# Nanobody edits against a transcriptional regulator

Target, a transcriptional regulator or one domain of it: MGRNHEKLHNNLEEHRKASGYTQQDLSLAADVSRKSINAIENGIYIPSTVLALKIAKTLNCTVEELFELPNLKKH

Starting nanobody (VHH): EVQLVESGGGLVQPGGSLRLSCAASGYTVSDFVNGWYRQAPGKGREFVAAISIGGGTDYADSVKGRFTISRDNSKNTVYLQMNSLRAEDTAVYYCAAVKPFTPPPFYWGQGTQVTVSS

Predicted starting complex, target first:
């Protein structure tokens, strides 16, 4: 399926850096692997709903602040 | 009050071993993510190892196979076993703890010096 090849528009790196976290710091705070954080930021991995919620809670923001659908501007 | 107190640092020859301890108070180590960072002179603080709430471990590539993080819940203590030490492992080692799914801050110990020298 080609749908998993679309890049998720995401602001994770911006929110992480605004919180003063390295990727490793966020991985500890969100209790996930650093490789997962890196893959999400680079558009390689689309997080599960649970993982997206864990990251958003850790960064004190909403999932919608972190991740955007790429086609919202078509309309 | 959350407190972390490191111990076990010292001077060791290349190829030697040390075990660092991080005695925690004010929280239960199994409820937090615990880790070790290090800082060499003139360099930034660098990740070394972490142990998750579920017991899973993660390591920096530079220490994989040589260092082992563990915890002893009965002593409320986190350990870093360091084997095959090299000169580049010389640094101040800090233990760290964070309650997952919460915004900052991380909790940090005061650090313990590890020096690997001939």

The site is mostly helical, taking in target Q24 to A30 and K54 to T58, with Y21, D31 and N60 in adjoining loops. The starting binder meets it with CDR3, V33 in CDR1, A50 in CDR2, and framework residues Y37 and F47. Numbering is sequential along each chain and follows no antibody scheme.

All structures and binding outcomes here come from computation, not measurement. Each variant is built on the current lead, initially the starting nanobody, and compared with it.

## V33H + S52N

With V33H + S52N, predicted affinity for the target falls. Binder V33 in CDR1 rests against target L28 and D31, while binder S52 in CDR2 grazes D31. The variant cannot be placed reliably. Larger side chains may crowd this spot, but neither edit can be singled out, and both are dropped.

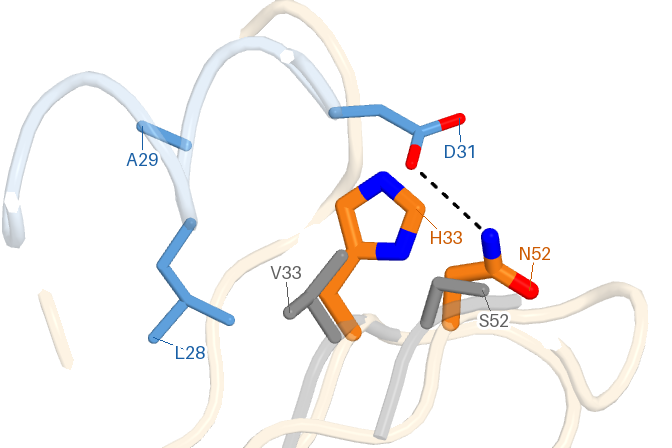
V33H + S52N near target L28, A29 and D31, with old side chains gray, new ones orange and target residues blue. Here and below, any dashes link polar atoms that lie close in one sampled model; the text follows the consensus of the predictions, so the two can differ.

## T102H

Predicted affinity for T102H: essentially unaltered. This CDR3 position trades a glancing contact with target Y21 for one with K57 and still brushes T58. It appears too peripheral to matter much, and the lead keeps threonine.

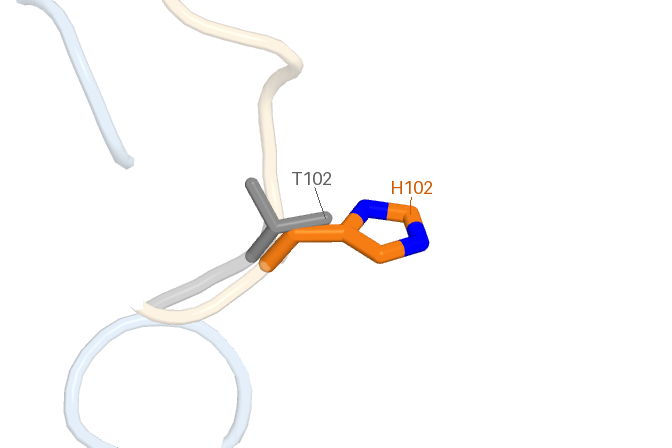
T102H, with no target residue close enough to draw.

## V33T

The V33T variant, modelled with the target, seems no different as a binder. Threonine, similar in shape to valine, stays against target L28 and hydrogen bonds to its backbone. It gives up target D31, which binder P100 now touches. These changes may cancel, and valine stays.

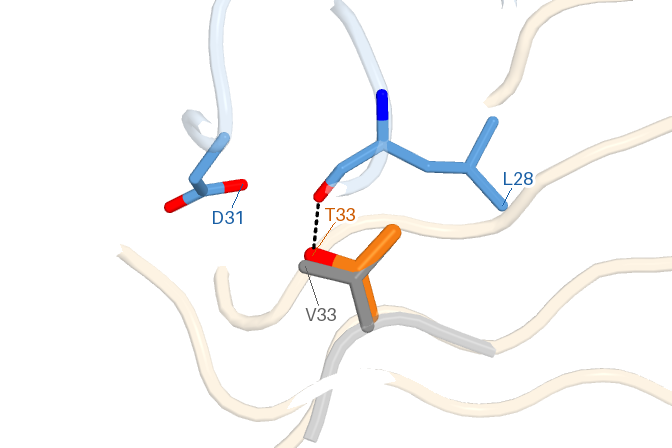
V33T beside target L28 and D31.

## F101Y + F106V

Expected consequence of F101Y + F106V: weakened binding. In CDR3, binder F101 lies against target A30, D31, K54 and K57, and binder F106 covers target Y21, D25 and L28. Changing both leaves no dependable model of the complex. This variant alone cannot apportion the loss, and it is set aside.

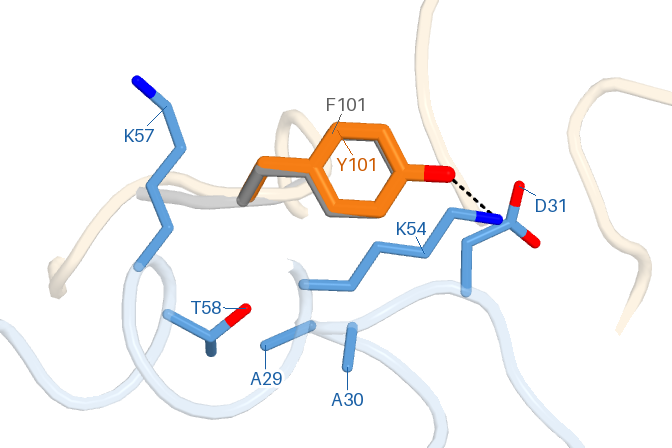
The F101Y edit among target A29, A30, D31, K54, K57 and T58.

## I53T + D58E

With I53T + D58E, predicted affinity rises. Both CDR2 positions previously only skim the target. Binder T53 now hydrogen bonds to target D31, binder E58 does so to target Q24, and binder P100 gains contact with D31. A hydroxyl plausibly suits the aspartate, and glutamate has extra reach, though their shares are unresolved. The pair becomes the current lead.

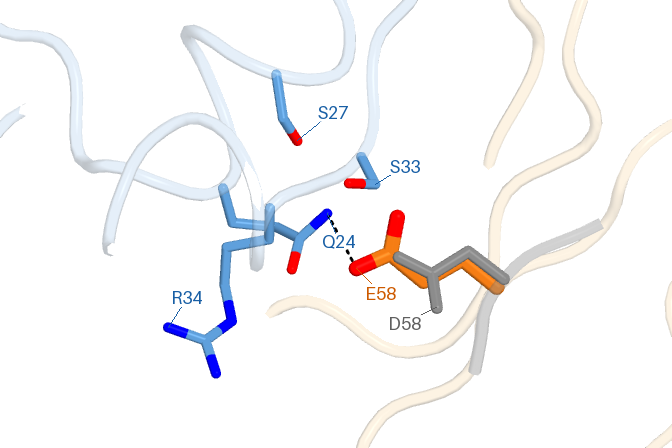
The D58E edit near target Q24, S27, S33 and R34.

## F106M

Predicted affinity for F106M: about the same. Methionine covers target Y21, D25 and L28 as phenylalanine does, and binder P104 picks up target S19. A long nonpolar side chain apparently serves here without a ring. The lead retains F106.

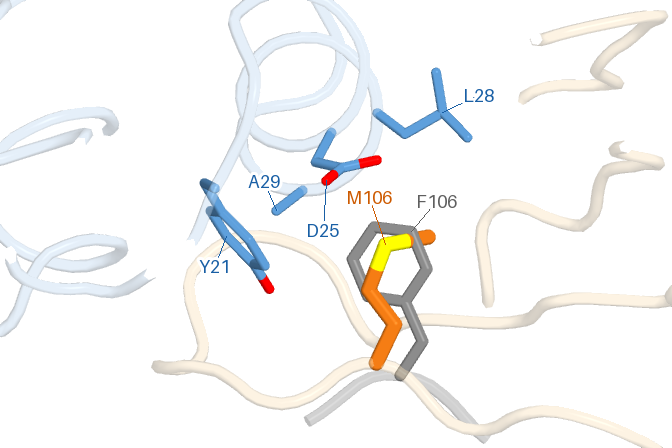
F106M facing target Y21, D25, L28 and A29.

## F101Y

The F101Y variant is modelled as a stronger binder. Tyrosine preserves the backbone-to-backbone hydrogen bond with target A29 and the contacts with A30, K54 and K57, though not D31. It adds a hydrogen bond to target K54, the likely source of the gain. The edit joins the lead.

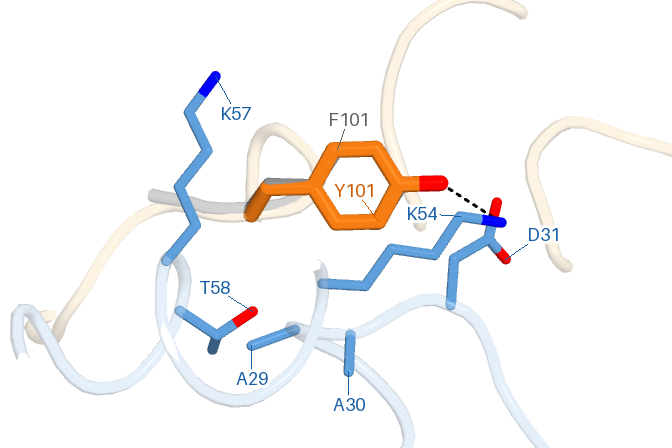
F101Y among target A29, A30, D31, K54, K57 and T58.

## V98Y

Expected consequence of V98Y: greatly weakened binding. Binder V98 in CDR3 sits against target A29, and with tyrosine there is no trustworthy bound arrangement. The space probably cannot hold a large ring, so valine stays.

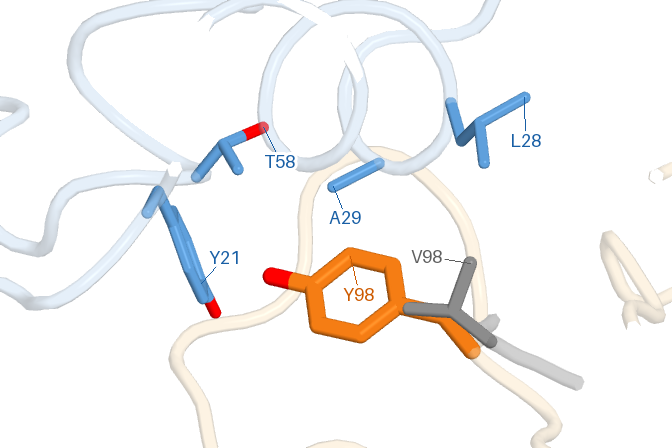
V98Y near target Y21, L28, A29 and T58.

## P103T

With P103T, predicted affinity stays roughly where it was. Threonine keeps this CDR3 position against target N60 and hydrogen bonds to the backbone of target T58. Binder T53 and Y101 settle against target D31 and binder V98 against target L28, while binder P104 leaves target Y21. The added contacts bring no clear benefit, and proline remains.

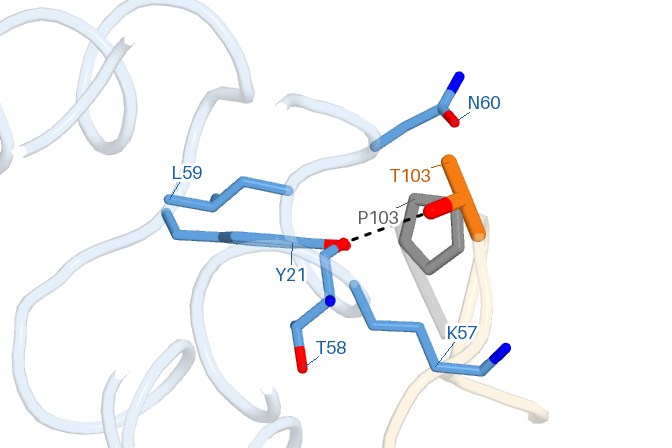
P103T near target Y21, K57, T58, L59 and N60.

## P104E

Predicted affinity for P104E: improved. Proline at this CDR3 position leans on target S19 and Y21, whereas glutamate only grazes Y21. The gains lie in CDR2, where binder T53 meets target D31, and binder E58 touches target S33 and hydrogen bonds to the backbone of R34. Removing proline may let the nanobody seat differently. E104 is carried forward.

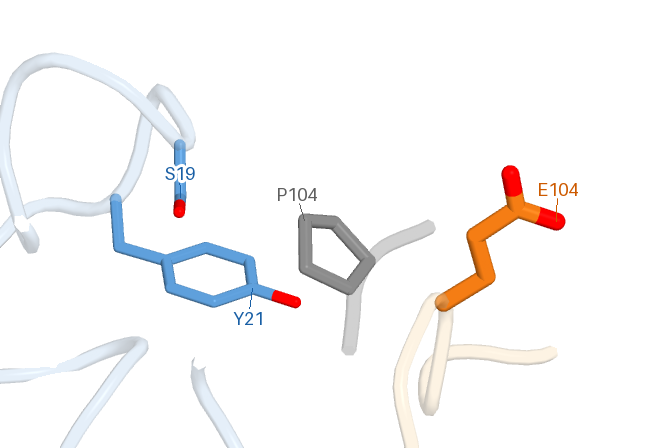
P104E beside target S19 and Y21.

## Y101W + F106N

Modelled in complex, Y101W + F106N appears to be a weaker binder. Binder W101 keeps the backbone bond to target A29 but exchanges the hydrogen bond to K54 for one to the A30 backbone. Binder N106 makes no lasting contact, and binder P105 loses target Y21 and A29. Uncovering that largely nonpolar patch may be costly, though either edit could contribute. Neither is kept.

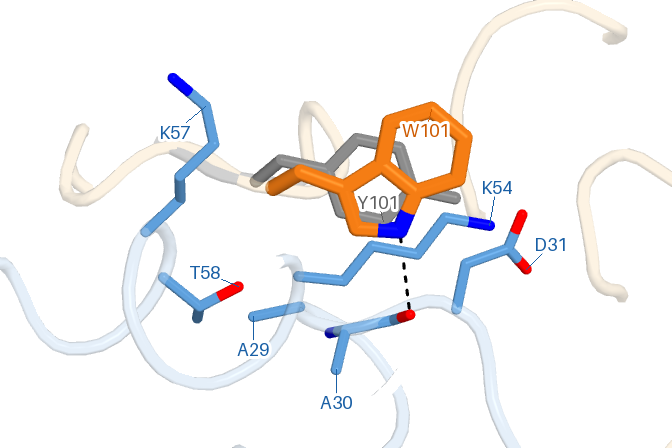
The Y101W edit among target A29, A30, D31, K54, K57 and T58.

## F106V

Expected consequence of F106V: much weaker binding. The complex can no longer be modelled with confidence. Valine is nonpolar but probably too short to span target Y21, D25 and L28 as phenylalanine and methionine do. This also makes it the likelier cause of the loss in F101Y + F106V. F106 stays.

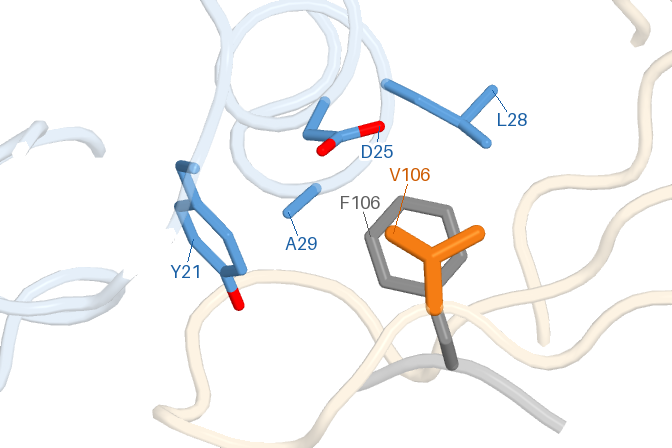
F106V facing target Y21, D25, L28 and A29.

## Y101F + P105R

With Y101F + P105R, computed affinity falls. Binder F101 retains the ring contacts but lacks the hydroxyl that bonds to target K54. Binder R105 loses proline's contacts with target Y21 and A29, and binder E58 slips off target S33. The result fits the earlier benefit of tyrosine, although arginine may also cost something. The lead is unchanged.

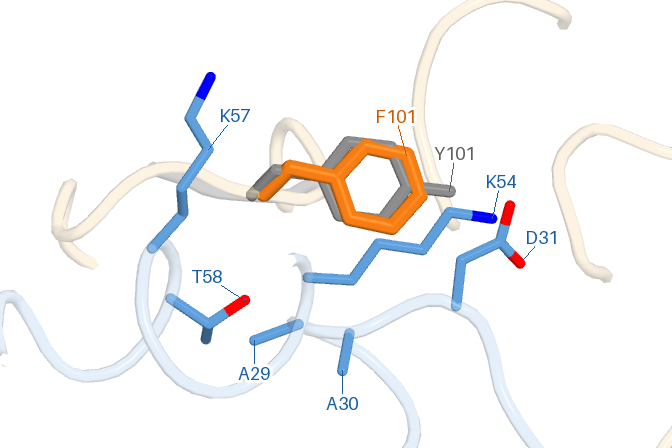
The Y101F edit among target A29, A30, D31, K54, K57 and T58.

## P103Y + F106R

Predicted affinity for P103Y + F106R: severely compromised. Binder P103 adjoins target N60, and the variant yields no credible complex. Tyrosine adds bulk there, while arginine brings a charge to the patch around target Y21 and L28. Either could be disruptive, and both are discarded.

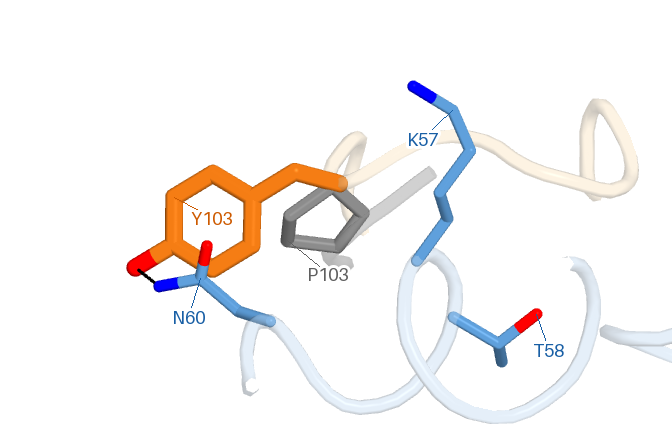
The P103Y edit near target K57, T58 and N60.

## K99R + P105G

The K99R + P105G variant is predicted to be a stronger binder. In CDR3, binder R99 grazes target A29 just as lysine does. Binder G105 reduces proline's contacts with target Y21 and A29 to a light touch on Y21. The contacts do not explain the gain, though glycine might let the loop relax. Both edits enter the lead together.

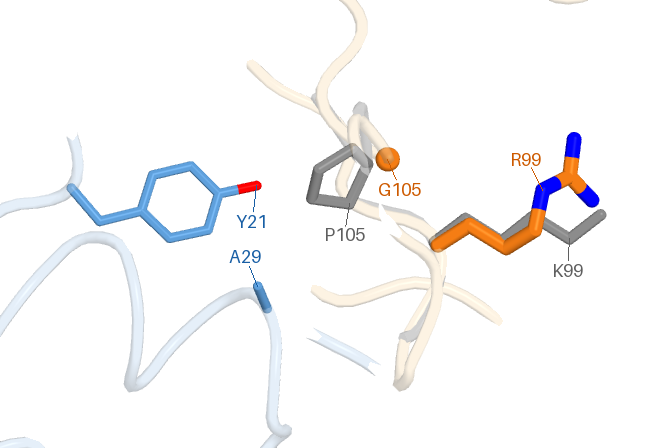
K99R + P105G near target Y21 and A29.

## S52Q

Expected consequence of S52Q: preserved binding. Where serine only brushes target D31, glutamine reaches the backbone of target V32 with a hydrogen bond. That bond may merely replace one to water, and the lead keeps serine.

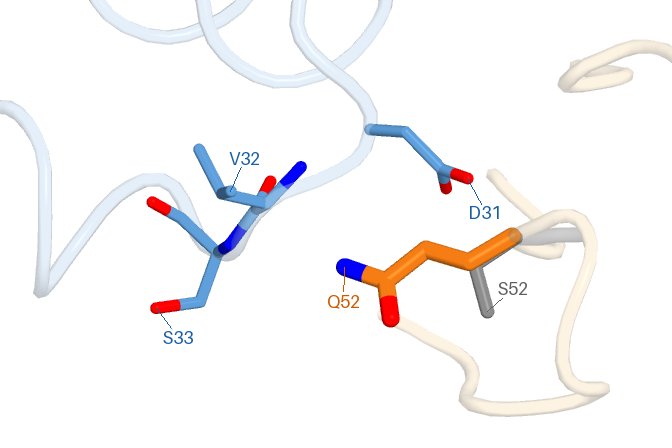
S52Q near target D31, V32 and S33.

## Y101H + G105I

With Y101H + G105I, predicted affinity falls sharply. Binder H101 keeps the backbone bond to target A29 and adds a bond to the A30 backbone, but loses the K54 hydrogen bond and the D31 and K57 contacts. Binder I105 finds no stable partner, binder Y37 leaves target L28, and binder P100 gains target D31. A shorter ring and a bulkier loop could both contribute. Neither edit is kept.

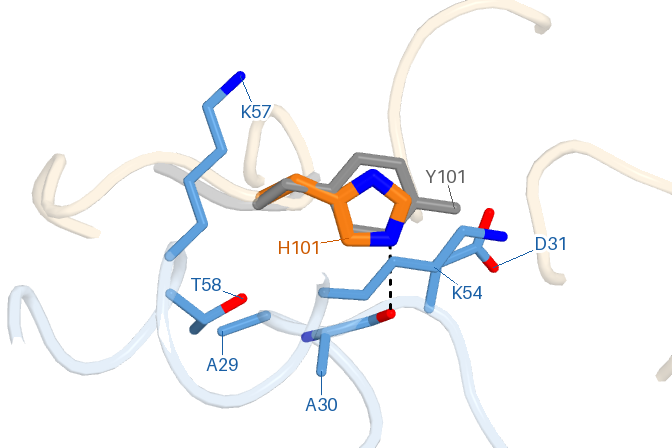
The Y101H edit among target A29, A30, D31, K54, K57 and T58.

## The final design

The best design carries I53T + D58E + K99R + F101Y + P104E + P105G. It is predicted to bind far better than the starting nanobody, with a confidently modelled interface.

Final sequence: EVQLVESGGGLVQPGGSLRLSCAASGYTVSDFVNGWYRQAPGKGREFVAAISTGGGTEYADSVKGRFTISRDNSKNTVYLQMNSLRAEDTAVYYCAAVRPYTPEGFYWGQGTQVTVSS

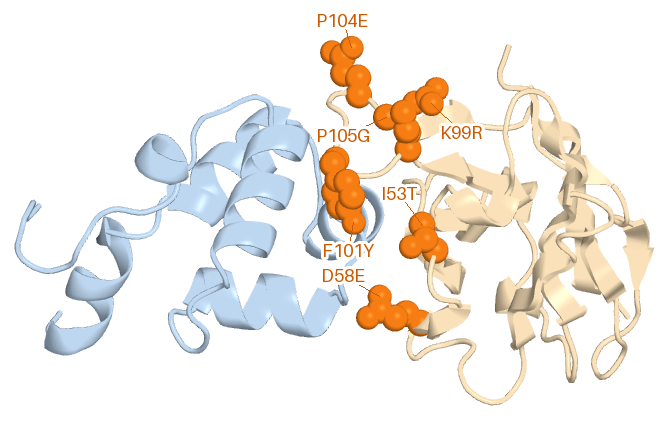
The final complex, with the target pale blue, the binder pale orange and side chains that differ from the start as orange spheres.

## What this target wants

The predictions favor a largely nonpolar cover over target L28, supplied by binder V33, Y37, F47, A50, V98 and F106, with Y37 also hydrogen bonding to target D25. Binder position 106 appears to need a long hydrophobic side chain, phenylalanine or methionine, and position 98 a compact one. At binder position 101 they favor tyrosine, which combines ring contacts and a backbone bond to target A29 with a hydrogen bond to target K54.

Around that core, the models favor binder T53 and E58 as a pair, bonding to target D31, Q24 and the R34 backbone. They also favor E104, and R99 together with G105, although these hardly touch the target.

The predictions argue against tyrosine at binder position 98 and valine at 106. Polar or charged residues at 106 and replacements for Y101 also look unfavorable, though they appear only in paired edits. An extra hydrogen bond is not enough in itself, since those at binder positions 33, 52 and 103 leave predicted binding about the same.